# Mutating a minibinder against Pseudomonas invasin

The target is invasin, from Pseudomonas: MNIITLTMQLPEGHQLPEAGRTEVSVLNAAGAQISVSGGQGSNVAPKEPGAQQPWQYRFLVDSKTTRVGEELLVKARVYRADTALFLEAEQAFTWDGGNQHVDIPLSLAPASLAETVQAPAFGS

The starting minibinder is: SIYEDFLKNGGFKNVRVKDKDGNIYPFSELLQKISKYYHYQAQAIADKDQILLTLIDLNDPTKTKTITFKILPQ

Here is the predicted structure of the unmutated complex.
């Protein structure tokens, strides 16, 4: 068995919601979910100034279920306490047959992007 | 095999499981419930006819708990 470590990267200036929910899944090339993860809570505060607590997800793969060179798809979703989708990721990587580390950058969900500051009201 | 059927049916997306008390759940609904009640990262692995659900404390990754479920045939 081999361990794949996903490092989930928050967009700059954002933190996991205090009462939010996270979901991470990994799909094989046929679309089957070979690993799933979920949780409530967040890494809301570093213990030291300037430190960031890493958000990592580890799962196991073996050659019985996954071929070397198979494309695996990582899907991540972060929900606010009110169940609104806040952050998401959808990123593929190729399993090299061994232990791997993969960075998974999350992006603001489209609804969160639509909440960006409107054009200045005084543009009148 | 049970594991091959699990993969052919979409893996964790569509699997039904039985706990130690004999209760039957769609695993996706069970995972959602567990995630609601804990400040943990829940991670699931299918092995043979079982699912091993590991709960990892986000504030202390050395604190883990594993729960086992039987995979039910589709």
């Amino acid at each position: 068995m081999n361990i794949i470590t996903l490092t989930m990267q928050l967009p700059e200036g954002h933190q996991l919601p205090e009462a939010g929910r996270t979901e991470v899944s990994v799909l094989n090339a046929a679309g089957a979910q070979i690993s799933v993860s979920g949780g409530q809570g967040s890494n809301v505060a570093p213990k030291e100034p300037g430190a960031q607590q890493p958000w990592q997800y580890r799962f196991l793969v073996d050659s019985k279920t996954t071929r070397v060179g198979e494309e695996l798809l990582v899907k991540a979703r972060v929900y606010r306490a009110d169940t609104a989708l806040f952050l998401e990721a959808e990123q593929a990587f190729t399993w090299d047959g061994g232990n791997q580390h993969v960075d998974i950058p999350l992006s603001l969900a489209p609804a969160s992007l639509a909440e960006t500051v409107q054009a200045p009201a005084f543009g009148s | 095999s049970i594991y091959e059927d699990f993969l052919k049916n979409g893996g964790f997306k569509n699997v039904r499981v039985k706990d130690k008390d004999g209760n039957i759940y769609p695993f996706s609904e069970l995972l959602q419930k567990i995630s609601k009640y804990y400040h943990y990262q829940a991670q699931a692995i299918a092995d043979k006819d079982q699912i091993l659900l590991t709960l990892i404390d986000l504030n202390d990754p050395t604190k883990t708990k594993t729960i086992t479920f039987k995979i039910l045939p589709q």

Every structure and binding effect described here comes from computational prediction rather than measurement.

## Candidate 1

Is binding gained or reduced with F12N + Q43F + A44L? Reduced, in the prediction. In the starting binder, loop residue Phe12 lies along the target strand from Gln33 to Val36. On binder strand 3, Gln43 hydrogen-bonds to the backbone of target Arg58, and Ala44 pairs backbones with target Val36. The mutant has no reliable pose. Losing a ring or crowding the paired strands could be responsible.

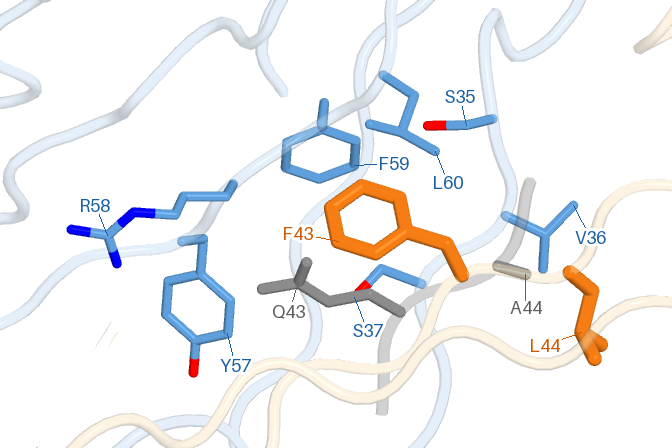
Q43F + A44L near target Val36, Tyr57 and Arg58, with old side chains gray, new ones orange and target residues blue. The close-ups each come from a single predicted structure, whose polar contacts are dashed; the discussion ignores those that don't recur across predictions.

## Candidate 2

Would you expect Y40L + Q41H + A42E to loosen the binder's hold? Yes, the modelled hold loosens. Binder Tyr40 originally only grazes the target, but Gln41 hydrogen-bonds to target Ser37, and binder Ala42 pairs with target Gly38. The new complex is uncertain, though burying a charged glutamate where backbones meet could be costly.

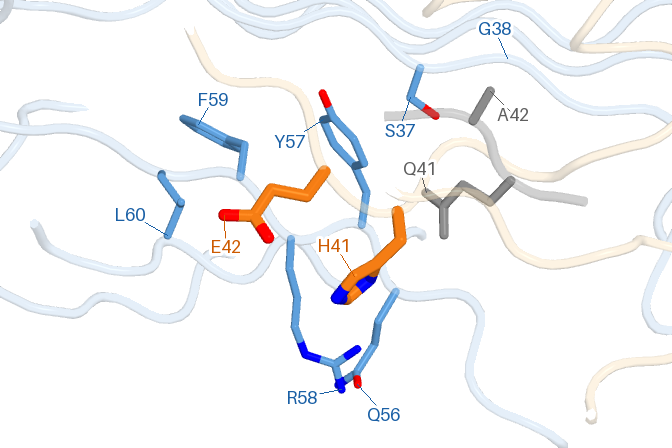
Q41H + A42E laid onto the earlier pose, near target Ser37, Gly38 and Tyr57.

## Candidate 3

Will F27I + S35N + Q41Y let the binder engage the target more strongly? No, less strongly, by prediction. On binder helix 2, Phe27 brushes target Val36, while Ser35 sits against target Gly38 and Gly39. Glycines allow a close approach, which a larger asparagine might obstruct. Binder Gln41 changes too, however, and without a dependable pose the cause stays open.

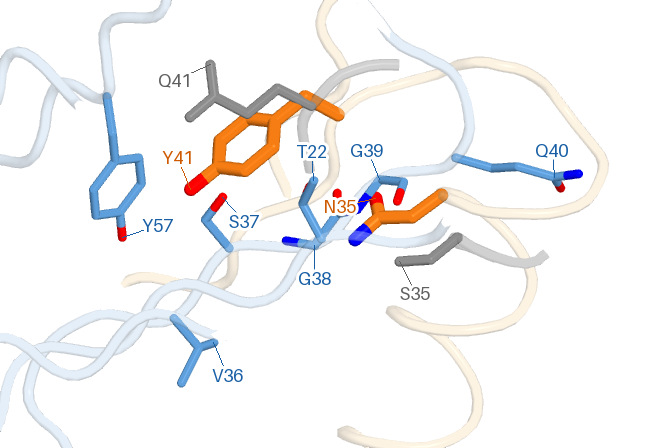
S35N + Q41Y laid onto the earlier pose, near target Ser37, Gly38, Gly39 and Tyr57.

## Candidate 4

Does F12Y + Q41F + I45F make a better, worse or equivalent binder? A worse one, as computed. The mutations add a hydroxyl to binder Phe12, remove the hydrogen-bonding amide of Gln41 and enlarge Ile45, which rests on target Leu60. The extra bulk may fit poorly, but the mutant cannot be placed with confidence.

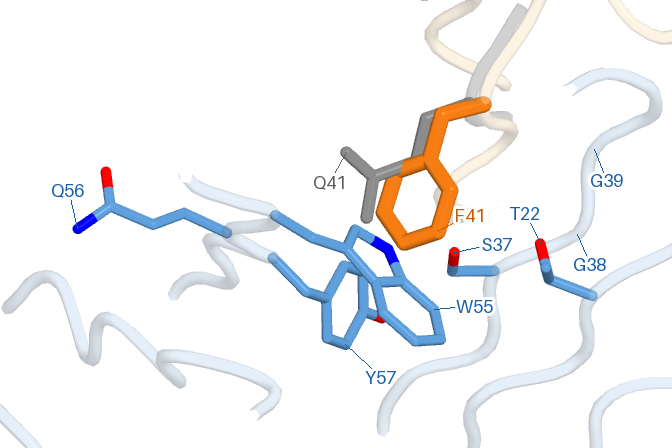
Q41F laid onto the earlier pose, near target Thr22, Ser37 and Tyr57.

## Candidate 5

Is binding gained or reduced with G11F alone? Predicted binding is reduced. Binder Gly11 hardly meets target Ala32 and Gln33, but its neighbors Gly10 and Phe12 both form backbone hydrogen bonds with that glutamine. No convincing pose remains. Glycine permits backbone angles that other residues resist, so the loop may need it to hold its shape.

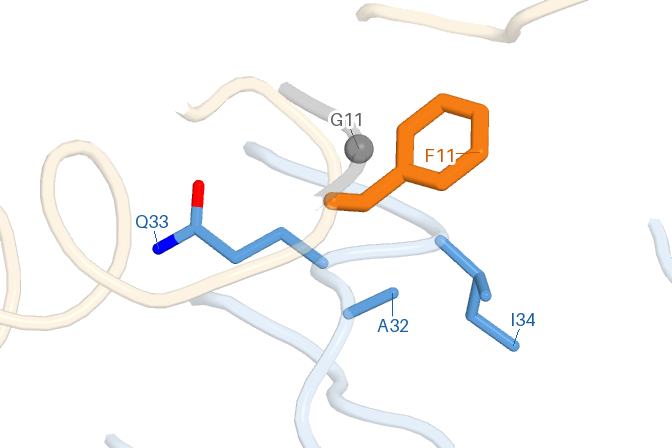
G11F laid onto the earlier pose, beside target Ala32, Gln33 and Ile34.

## Candidate 6

Would you expect Y3F + G11F + H39N to loosen the hold? Yes, it is predicted to loosen. Binder Tyr3, which leans on target Thr65, loses its hydroxyl, while binder His39 has no lasting contact to lose. The pose is again unresolved. G11F is harmful alone, so this result says little about its companions.

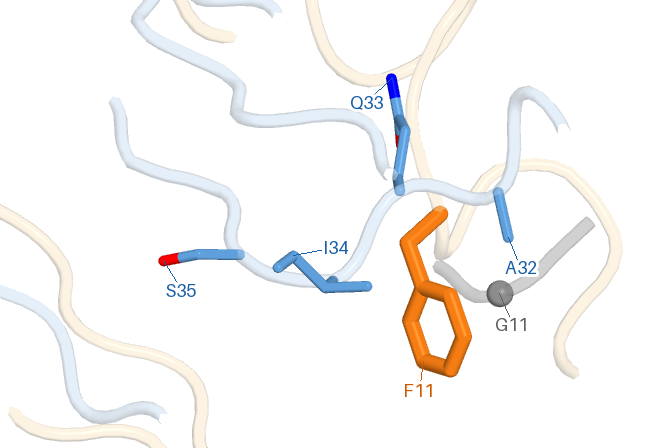
G11F laid onto the earlier pose, beside target Ala32 through Ser35.

## Candidate 7

Will K36H + Q41E + Q43N let the binder engage more strongly? No, about as strongly in the model. Binder position 36 gives up a faint touch on target Gln40. Binder Glu41 stays against target Tyr57 but loses the hydrogen bond to target Ser37. Binder Asn43 picks up that serine while still bonding to the backbone of target Arg58, so the changes may cancel. The starting sequence remains the working design.

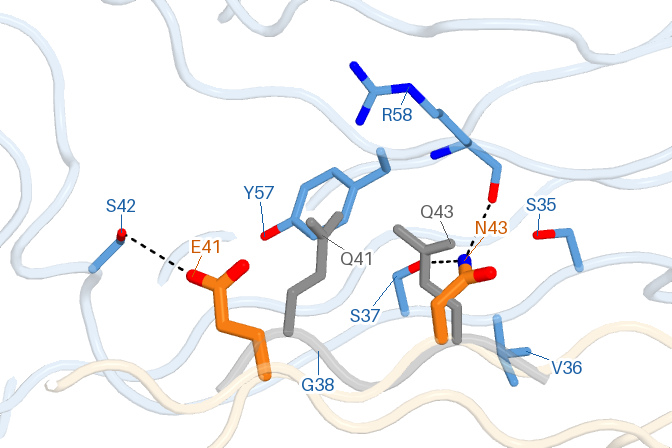
Q41E + Q43N near target Ser37, Tyr57 and Arg58.

## Candidate 8

Does H39F make a better, worse or equivalent binder? A far better one, by prediction. Where histidine makes no stable contact, binder Phe39 nestles against target Ser37, Gly38, Asn43 and Tyr57. The pose shifts: binder Tyr40 now lies on target Val36 and Ser37 and pairs backbones with target Gly38. Binder Leu31 leaves target Val36, and binder Gln41 and Gln43 leave target Tyr57.

A nonpolar ring is easier to bury than histidine, which plausibly favors this new strand alignment. H39F enters the working design.

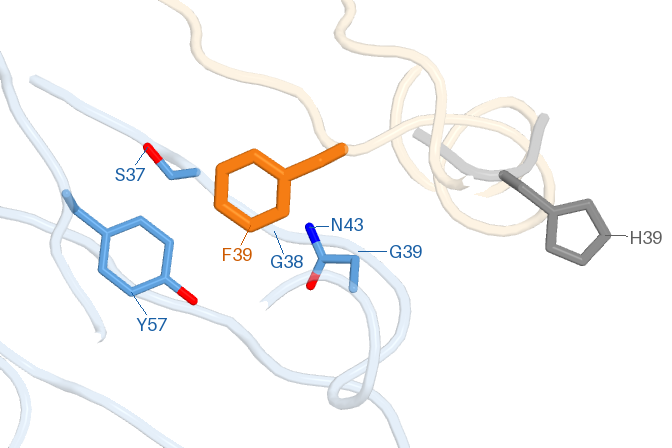
H39F with the old binder laid onto the new pose, near target Ser37, Gly38, Asn43 and Tyr57.

## Candidate 9

Is binding gained or reduced with Y40N + Q41Y + A42L? Greatly reduced, as modelled. In the working design, binder Tyr40 covers target Val36 through Gly38, binder Gln41 bonds to the backbone of target Arg58, and binder Ala42 pairs with target Val36. The mutant finds no clear pose, perhaps because removing a ring and enlarging its neighbors disrupts the strand pairing.

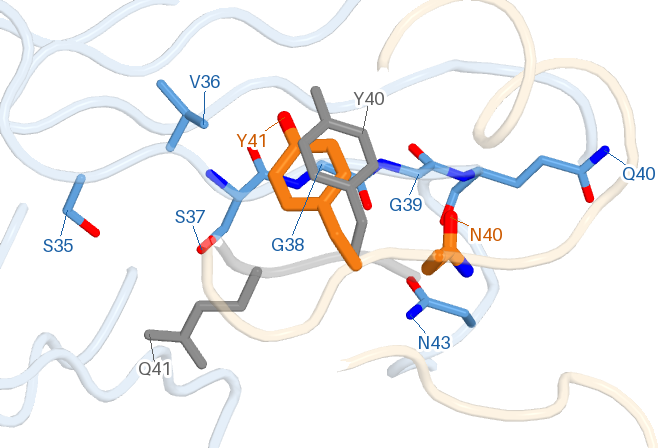
Y40N + Q41Y laid onto the earlier pose, near target Ser35 through Gln40.

## Candidate 10

Would you expect L7K + Y38F + F39L to loosen the hold? Yes, the predicted hold loosens sharply. Binder Leu7 and Tyr38 make only glancing contacts, whereas Phe39 is well packed. Leucine may be a poor substitute for that flat ring, but the pose is uncertain and the other mutations could contribute.

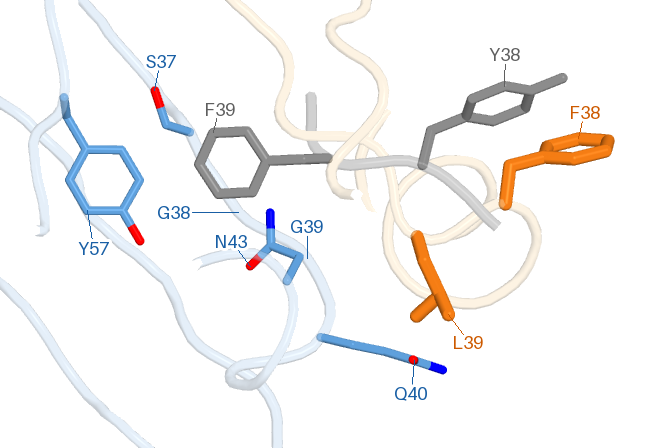
Y38F + F39L laid onto the earlier pose, near target Gly38, Asn43 and Tyr57.

## Candidate 11

Will L7G + F12E + Q41M let the binder engage more strongly? No, far less strongly, as computed. No trustworthy pose emerges, leaving only general chemistry as a guide. Glycine can destabilize binder helix 1, glutamate puts a charge where binder Phe12 meets target Ile34 and Val36, and methionine cannot reproduce the hydrogen bond from binder Gln41 to target Arg58.

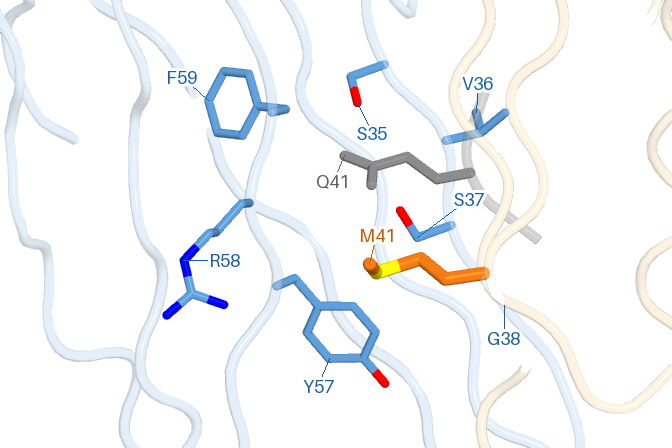
Q41M laid onto the earlier pose, near target Ser37, Tyr57 and Arg58.

## Candidate 12

Does Y3N + G11Q + F12S make a better, worse or equivalent binder? A much worse one, in the prediction. The binder loses its loop glycine, along with the rings that rest on target Thr65 and on the target strand from Gln33 to Val36. Small polar side chains probably cannot cover those surfaces, although the mutant's placement is too doubtful to confirm this.

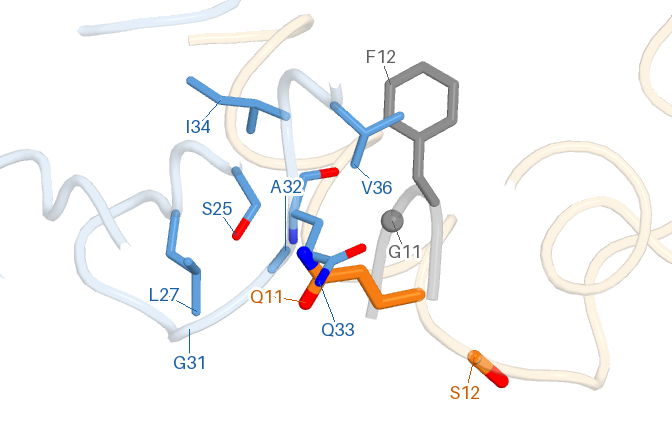
G11Q + F12S laid onto the earlier pose, near target Ala32, Gln33, Ile34 and Val36.

## Candidate 13

Is binding gained or reduced with K13Q? Computed binding is greatly reduced. Binder residue 13 keeps its backbone hydrogen bond to target Gln33, so the local contact does not explain the drop. The pose shifts, however: binder Phe39 leaves target Gly38 and Tyr57, and binder Tyr40 leaves target Val36. Binder Leu31 regains target Val36, and binder Gln41 reaches target Gln56 and Tyr57, apparently without compensating.

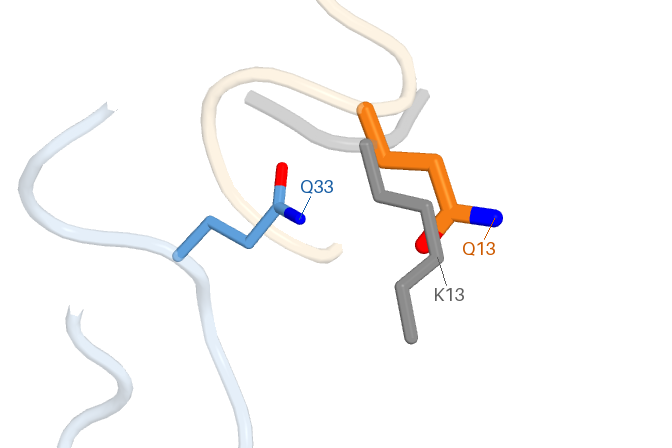
K13Q beside target Gln33.

## Candidate 14

Would you expect F39M + Y40R + Q43N to loosen the hold? Yes, by a large predicted margin. In a shifted pose, binder Met39 only skims the target, and Arg40 turns to target Asn43, giving up the pairing with target Gly38. Binder Asn43 trades target Phe59 and Leu60 for Ser37 and Arg58, and binder Asp47 loses its salt bridge to target Lys64. The new hydrogen bonds seem a poor exchange for the lost packing.

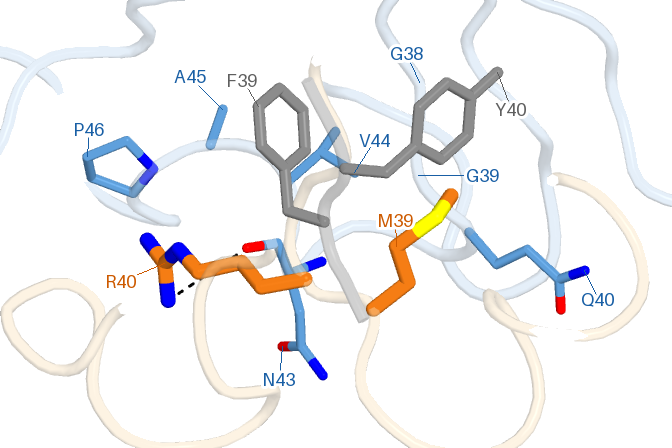
F39M + Y40R with the old binder laid onto the new pose, near target Gly38, Gln40 and Asn43.

## Candidate 15

Will F39K + I56Q + T66E let the binder engage more strongly? Yes, more strongly, in the model. Binder Lys39 gives up the ring's contacts but lies against target Val44 and hydrogen-bonds to its backbone, a role suited to a long hydrocarbon chain ending in an amine. Binder Ser35 and Tyr40 gain packing against target Gly39, and that serine also bonds to target Gln40.

Binder Gln56 and Glu66 make no persistent target contact. Lysine is thus the likeliest contributor, though it is never tested alone. All three mutations enter the working design.

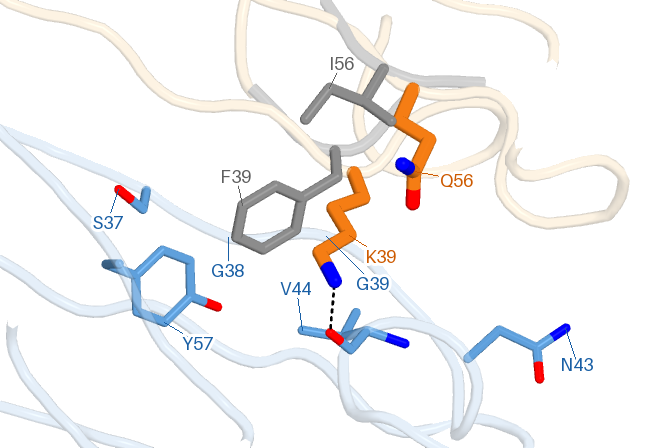
F39K + I56Q with target Gly39, Asn43, Val44 and Tyr57.

## Candidate 16

Does L58F make a better, worse or equivalent binder? A far worse one, as predicted. Binder Leu58, in a loop, rests on target Asn43 and Val44, and its backbone hydrogen-bonds to that asparagine. Phenylalanine keeps the packing but loses the bond, perhaps because the ring displaces the loop. Binder Lys39 gains contacts with target Gln56 and Tyr57, and binder Gln41 with target Ser35, so the contacts do not fully explain so large a loss.

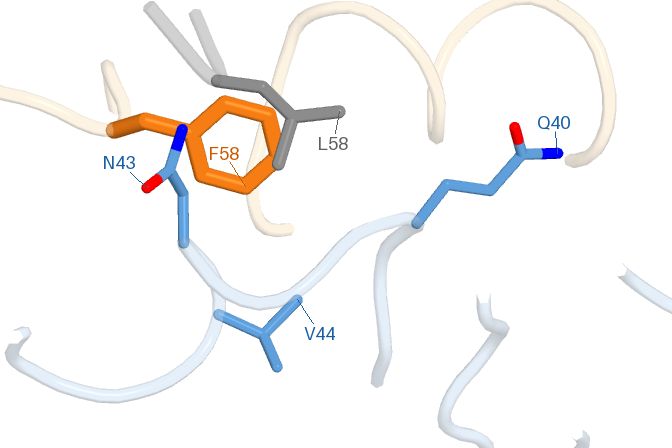
L58F beside target Gln40, Asn43 and Val44.

## What the predictions favor

The best design is candidate 15, which differs from the start by H39K + I56Q + T66E and is predicted to bind far better: SIYEDFLKNGGFKNVRVKDKDGNIYPFSELLQKISKYYKYQAQAIADKDQILLTLQDLNDPTKTKEITFKILPQ

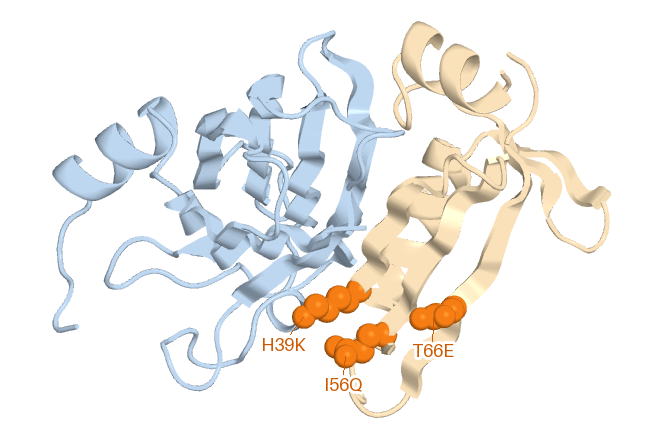
The final complex, with the target pale blue, the binder pale orange and side chains that differ from the start as orange spheres.

The predictions favor a binder strand paired with target Val36 through Gly38. In the best design it carries aromatic Tyr40 and small Ala42, with Gln41 and Gln43 reaching the backbones of target Arg58 and Leu60. These preferences are tentative, since those binder positions change only in combinations. Binder position 39 does best with a side chain that settles onto the target: phenylalanine against target Asn43 and Tyr57 or, alongside I56Q + T66E, lysine against target Val44.

Around that strand, the models favor keeping the binder's flexible Gly11, aromatic Phe12 and Lys13 near target Gln33, its Tyr3 on target Thr65, its small Ser35 beside target Gly39, and its Leu58 on target Asn43 and Val44. Single mutations argue against phenylalanine at binder positions 11 and 58 and glutamine at 13. Combined mutations suggest also avoiding added bulk at 41 and 42 and the loss of the rings at 12 and 40.